Biochemist: The target is a restriction endonuclease from Thioalkalivibrio, or possibly one domain of it: MDDWAERLAGFGTASIGRVVEGLLRGMGYVLVDAPPDGRDVWQELVVAPAGGGADAPRLIVGVARDHDSEVEAPELEAFASGREGADRGMYVSLAGFAPEAREQAAELAMPVILLEPADLAERLRSHWGALDGETQALVEGRG

The starting design is an 81-residue minibinder: SDEGLTEEEKALKAELQALKNELMIIVLWKQLAQAKYTEEEKAAVEDLFAQIWDVAQQLPPEIREKALRQLQALYEKFKRQ

This is the structural model for those sequences.
């Protein structure tokens, strides 16, 4: 894959979270809830389309904690559990997803998009012009 | 707020929001998933656009104009896919 996917695969939790957040902002999503005070790192984020009002569909976004192991099916099931009927999900794993987890994704209680570094890089390219400068700098390694 | 709206207009505004949210779920999900629409899905989306248009025409100009601007933005996303 290209050098963006390789760079993203080496990111720490804080950096990958900032990149994902920047992508969502560039795609027109806003935070539904702010992260708790005193936390620089999130593992789940709830966003919704800007201008959608109180009943706007929610996107639940997660980043796998373990960057060295593929995500297994139980982790995805836990992520998808207990959500509202209109909720949709996005789950990011720098190490990717086990084959059984990908098969389980079709049976989750909430539809979930699974992103590996190459998938994330593709979305960043597709929305590049809409990303803020901080996000672009992170992706390009300019700091 | 709904200040100044009749009870019928409040109901129409609620219907408009529900239809718009249904449309956003479909259109934004396809964009996120980078998935193509089937012909059945395209027809369902076009029908939602038409329903929202019809409801918006029954509302005061300020609400209608805002709704139509948002609808146009969603339509452009739909057509790009």
């Amino acid at each position: 894959m290209d050098d963006w996917a390789e760079r993203l695969a080496g990111f720490g939790t804080a950096s990958i979270g900032r990149v994902v957040e920047g992508l969502l902002r560039g795609m027109g999503y806003v935070l539904v809830d702010a992260p708790p005070d005193g936390r620089d790192v999130w593992q789940e984020l709830v966003v919704a389309p800007a201008g959608g009002g109180a009943d706007a569909p929610r996107l639940i976004v997660g980043v796998a904690r373990d960057h060295d192991s593929e995500v297994e099916a139980p982790e995805l099931e836990a992520f998808a559990s207990g959500r509202e009927g209109a909720d949709r999900g996005m789950y990011v794993s720098l190490a990717g997803f086990a084959p059984e987890a990908r098969e389980q994704a079709a049976e989750l209680a909430m539809p979930v998009i699974l992103l590996e570094p190459a998938d994330l890089a593709e979305r960043l390219r597709s929305h590049w012009g809409a990303l803020d400068g901080e996000t672009q700098a992170l992706v390009e390694g300019r700091g | 707020s709904d200040e100044g709206l009749t009870e019928e207009e409040k109901a129409l505004k609620a219907e408009l929001q529900a239809l718009k949210n249904e449309l956003m779920i479909i259109v934004l999900w396809k964009q996120l998933a980078q998935a193509k629409y089937t012909e059945e899905e395209k027809a369902a989306v076009e029908d939602l656009f038409a329903q929202i248009w019809d409801v918006a025409q029954q509302l005061p100009p300020e609400i209608r104009e805002k709704a139509l601007r948002q609808l146009q933005a969603l339509y452009e996303k739909f057509k790009r896919q």

Where do they meet?

Structural biologist: All the structures and binding effects here are computed, with nothing measured at the bench. The binder mainly uses helix 1. Its Gln17 and Asn21 hydrogen-bond to the backbone of a glycine-rich target loop, while Met24, Ile25 and Leu28 cover target Pro49 and Pro57. Further along, binder Trp29, Leu32 and Ala33 gather around target Ile113, and Gln34, just past the helix, meets target Arg123.

Biochemist: What does p.Asn21Glu do to the binder?

Structural biologist: It makes a poorer predicted binder. Asn21 hydrogen-bonds to the backbone of target Asp55 and rests against Pro57. The longer glutamate may fit this loop badly, but the mutant cannot be placed reliably enough to tell.

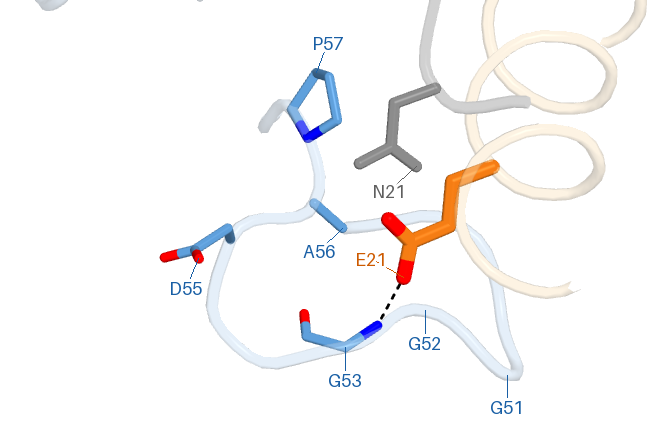
Binder p.Asn21Glu beside target Gly52, Asp55 and Pro57, with the old side chain gray, the new one orange and target residues blue. The close-ups each come from a single predicted structure, whose polar contacts are dashed; the discussion ignores those that don't recur across predictions.

Biochemist: And p.Gln31Met?

Structural biologist: Predicted binding is about the same, so the starting design stays. Gln31 only grazes target Met27 and His127. Methionine lies more fully against both, without evident benefit.

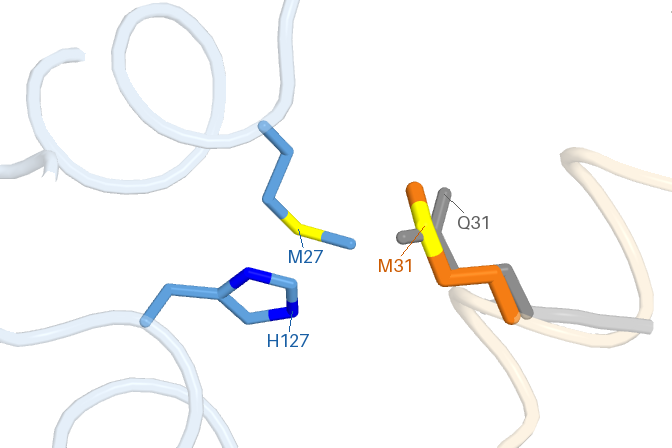
Binder p.Gln31Met with target Met27 and His127.

Biochemist: What about p.Leu28Tyr?

Structural biologist: That mutant is a far better predicted binder and becomes the current lead. Leu28 touches target Pro49, and tyrosine keeps that contact while reaching target Gly28 and Tyr29. Its broad ring probably suits the open surface beside a glycine, which has no side chain in the way.

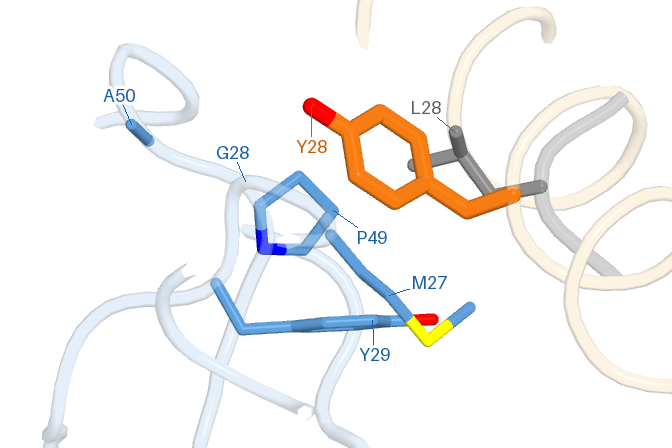
Binder p.Leu28Tyr with target Gly28, Tyr29 and Pro49.

Biochemist: On that background, how do p.Ile25Asp and p.Gln31Met fare together?

Structural biologist: They give a far better predicted binder, and both enter the current lead. Asp25 keeps isoleucine's contact with target Pro57 and adds a salt bridge to target Arg88, although binder Met24 loses touch with Pro57. Met31 meets target Met27 and His127, as glutamine does. The new charge pair is a plausible explanation, but no mutant isolates Asp25.

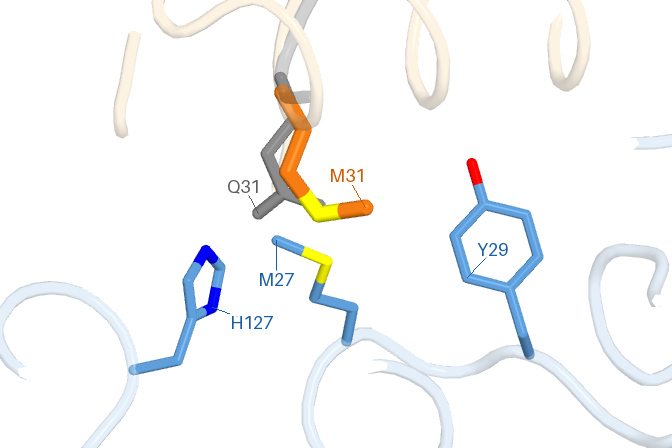
Binder p.Gln31Met with target Met27, Tyr29 and His127.

Biochemist: What happens with p.Pro61Glu?

Structural biologist: It is neither a better nor a poorer predicted binder, and Pro61 stays. Neither residue at this helix 3 position holds a contact with the target. Elsewhere, binder Gln34 picks up target Glu122, to little effect.

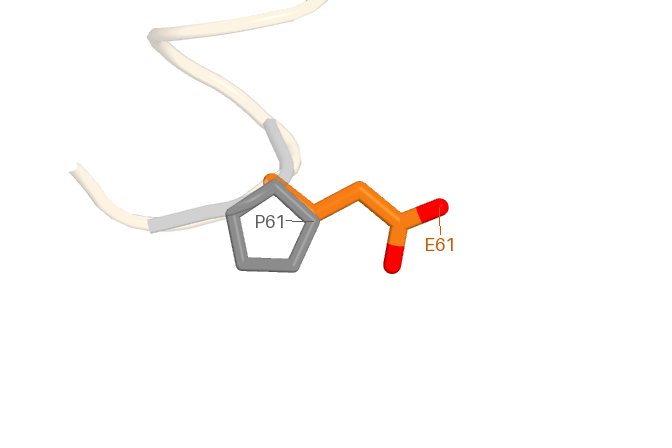
Binder p.Pro61Glu, with no target residue near enough to draw.

Biochemist: And p.Gln34Phe?

Structural biologist: A far poorer predicted binder results. Phenylalanine lies against target Arg123 just as Gln34 does, but the binder shifts on the target. A rigid ring may be hard to accommodate at this loop position, though the contact itself doesn't explain the loss.

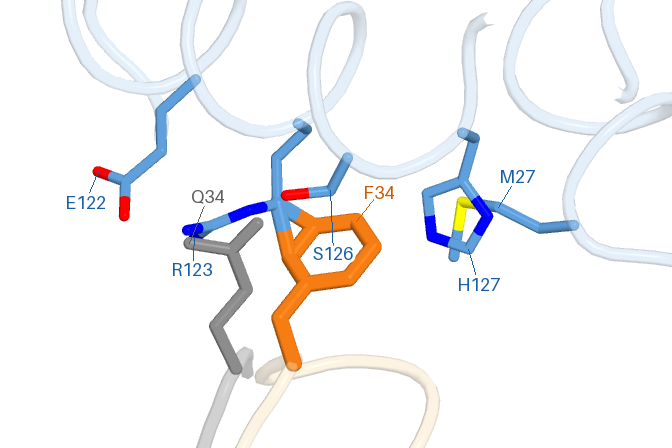
Binder p.Gln34Phe with target Glu122, Arg123 and His127.

Biochemist: How about its neighbor, with p.Ala33Gly?

Structural biologist: This too is a far poorer predicted binder. Ala33 sets its methyl group against target Ile113, and the mutant has no dependable placement. Glycine removes that methyl and tends to loosen helices, either of which could matter.

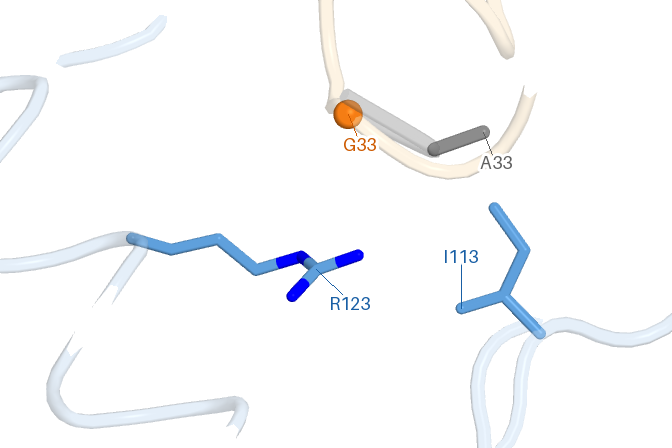
Binder p.Ala33Gly, laid onto the earlier design's pose, with target Ile113 and Arg123.

Biochemist: What comes of p.Asn21Asp with p.Gln34Met?

Structural biologist: The mutant is a comparable predicted binder, so neither mutation is kept. In the current lead, Asn21 hydrogen-bonds to the target backbone at Gly52 and Asp55. Aspartate bonds to Gly53 and Ala56 instead, and binder Gln17 loses its bond to Gly52. Met34 retains target Arg123 and adds Glu122. The target loop seems to accept alternative bonding patterns.

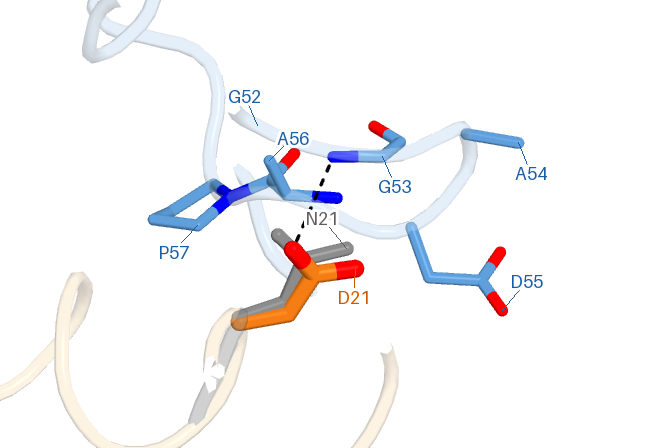
Binder p.Asn21Asp with target Gly52, Gly53, Asp55 and Ala56.

Biochemist: And p.Lys77Glu with p.Arg80Tyr, in helix 3?

Structural biologist: Together they make a much poorer predicted binder. Lys77 donates a hydrogen bond to the backbone of target Met27, while Arg80 just brushes target Ser126. Glutamate cannot donate that bond, which may contribute, but the mutant's position is uncertain and the two effects cannot be separated.

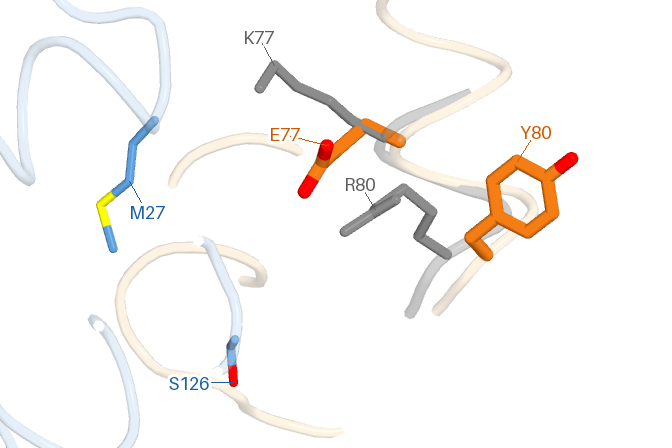
Binder p.Lys77Glu and p.Arg80Tyr, laid onto the earlier design's pose, with target Met27 and Ser126.

Biochemist: What about p.Asn21His with p.Tyr28Phe?

Structural biologist: That is a far poorer predicted binder than the current lead. Asn21's bonds to the target loop disappear, as do Tyr28's contacts with target Gly28, Tyr29 and Pro49, and neither replacement finds a lasting partner. Binder Gln17 also lets go of target Gly52. Histidine's bulk, the missing tyrosine hydroxyl or both could be responsible.

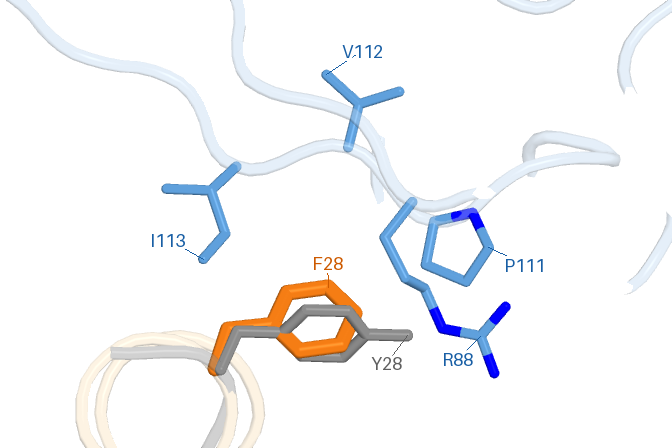
Binder p.Tyr28Phe, with the old binder laid onto the new pose, and target Arg88, Pro111, Val112 and Ile113.

Biochemist: How does p.Asp25Ser with p.Trp29Ile turn out?

Structural biologist: As a far poorer predicted binder, with no trustworthy arrangement on the target. Asp25 pairs with target Arg88, and Trp29 spreads across that arginine, Pro111, Val112 and Ile113. Serine lacks the charge and isoleucine the wide ring, so the pair probably undermines this whole patch.

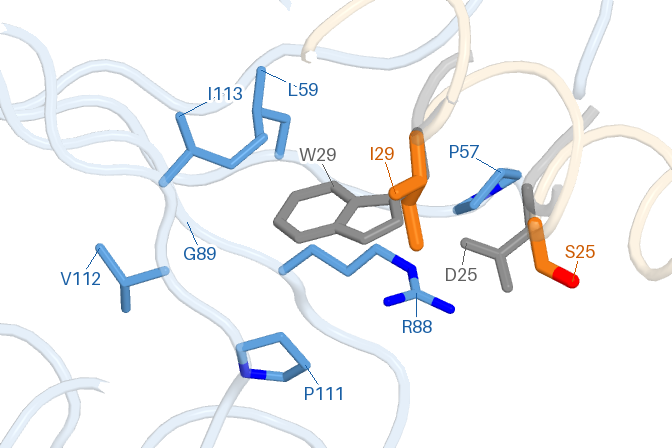
Binder p.Trp29Ile and p.Asp25Ser, laid onto the earlier design's pose, with target Pro57, Arg88, Pro111 and Ile113.

Biochemist: And p.Tyr28Ile with p.Met31Glu?

Structural biologist: The combination is a much poorer predicted binder. Ile28 still reaches target Tyr29 and Pro49 but misses Gly28, while Glu31 keeps methionine's partners, target Met27 and His127. Other contacts rearrange, with binder Asn21 losing its bond to target Asp55 and binder Leu32 trading target Met90 for Tyr29. Losing the ring and putting a charge beside a methionine may both be costly.

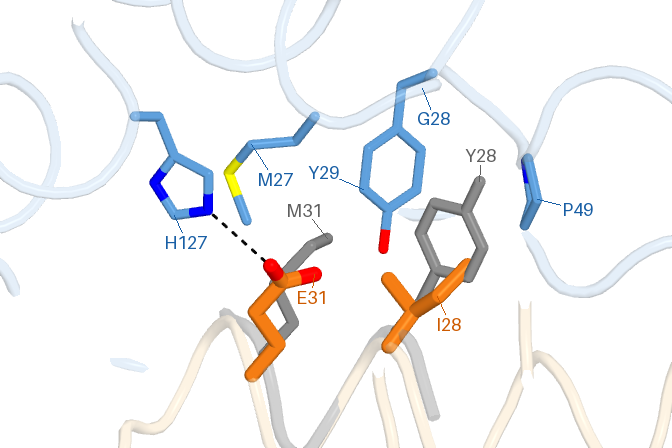
Binder p.Tyr28Ile and p.Met31Glu with target Met27, Gly28, Tyr29, Pro49 and His127.

Biochemist: What do p.Lys20Phe and p.Ala33Glu do?

Structural biologist: They yield a far poorer predicted binder that docks differently. Lys20's hydrogen bond to the backbone of target Gly51 goes, and phenylalanine makes no stable contact. Position 33 leaves target Ile113 for a salt bridge with Arg123 and a hydrogen bond to His127. Attractive new contacts apparently need not make up for a disturbed interface.

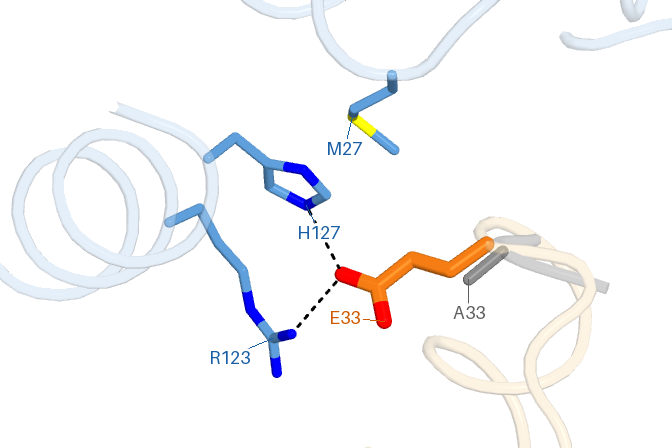
Binder p.Ala33Glu, with the old binder laid onto the new pose, and target Met27, Arg123 and His127.

Biochemist: How about p.Ala14Glu?

Structural biologist: Predicted binding is essentially unchanged, and Ala14 stays. Although this position is in helix 1, neither side chain consistently reaches the target. Binder Gln17 gains a bond to the backbone of target Gly51, without a clear payoff.

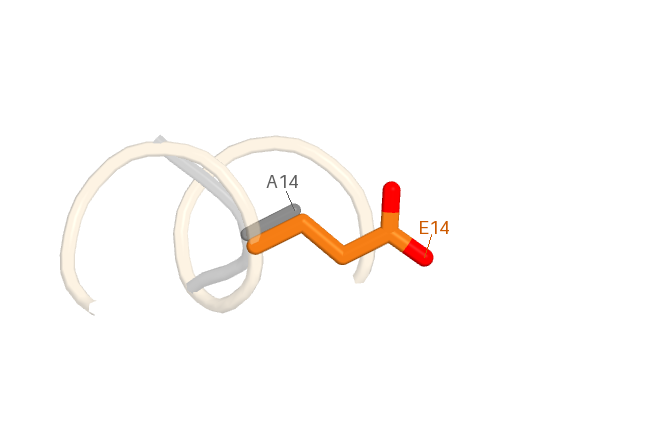
Binder p.Ala14Glu, with no target residue close enough to show.

Biochemist: And p.Lys77Asn?

Structural biologist: It is a poorer predicted binder. Lysine's bond to the backbone of target Met27 is lost, and asparagine finds no regular partner. Asparagine can donate hydrogen bonds too, so lysine's reach, and perhaps its charge, seems to matter.

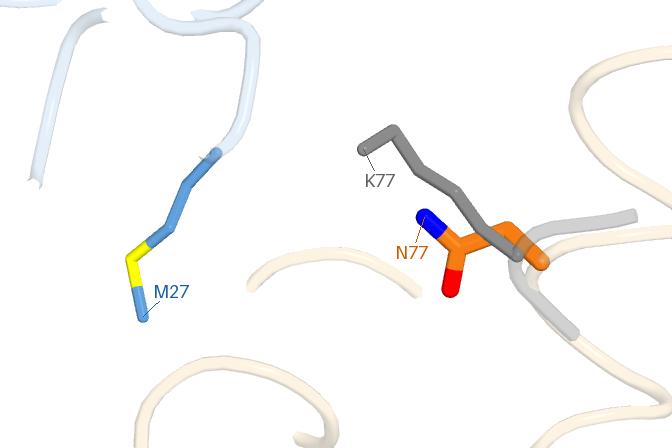
Binder p.Lys77Asn with target Met27.

Biochemist: What about p.Asn21Ala with p.Met31Gln?

Structural biologist: As a predicted binder it is level with the current lead, which stays. Ala21 touches target Asp55 but gives up asparagine's hydrogen bonds, and binder Gln17 loses its bond to target Gly52. Gln31 keeps methionine's contacts and bonds to the backbone of target Met27, while binder Gln70 bonds to that of target Gly51. The gains may offset the losses.

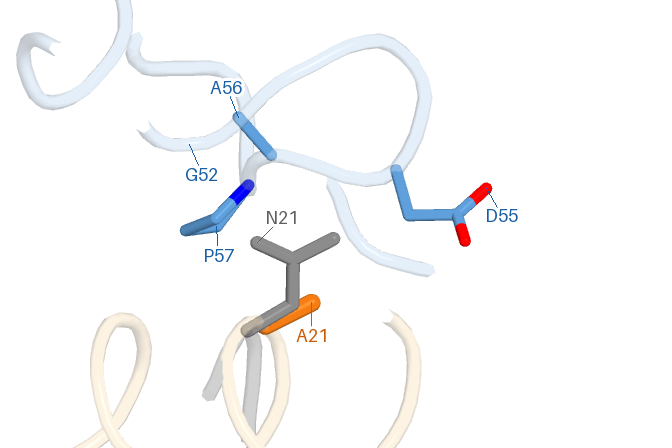
Binder p.Asn21Ala with target Gly52, Asp55, Ala56 and Pro57.

Biochemist: Which design comes out best overall?

Structural biologist: The one carrying p.Ile25Asp, p.Leu28Tyr and p.Gln31Met. It is a far better predicted binder than the start, with a confidently modelled interface. Its sequence is: SDEGLTEEEKALKAELQALKNELMDIVYWKMLAQAKYTEEEKAAVEDLFAQIWDVAQQLPPEIREKALRQLQALYEKFKRQ

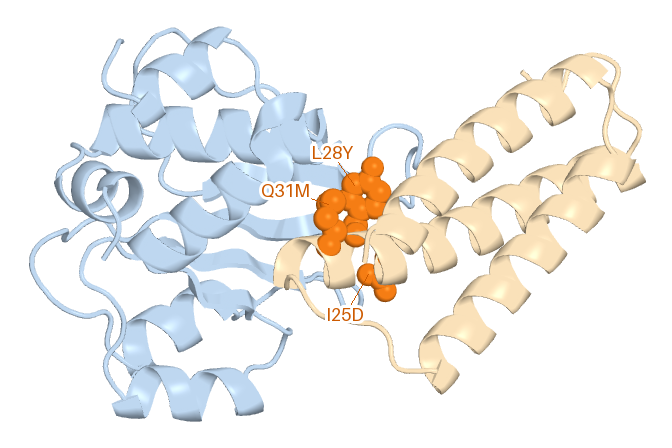
The whole final complex, with the target pale blue, the binder pale orange and side chains that differ from the start as orange spheres.

Biochemist: So what does this target want from a binder?

Structural biologist: The predictions favor a largely hydrophobic helix face with well-placed polar groups. It carries tyrosine at 28 over target Gly28, Tyr29 and Pro49, and aspartate at 25 beside target Arg88. Around target Ile113 it has a broad tryptophan at 29, a small alanine at 33 and a leucine at 32, though that leucine is never varied. Methionine or glutamine serves at 31.

At the edges, the predictions favor long hydrogen-bond donors that reach the target backbone, namely binder Lys77 and possibly Lys20. Compact residues appear to suit position 21, and flexible ones position 34.

They argue against glutamate at 21, glycine at 33, phenylalanine at 34 and asparagine at 77. Replacing binder Asp25, Tyr28 or Trp29, or putting glutamate at 31, 33 or 77, also looks risky, although that evidence comes from paired mutations.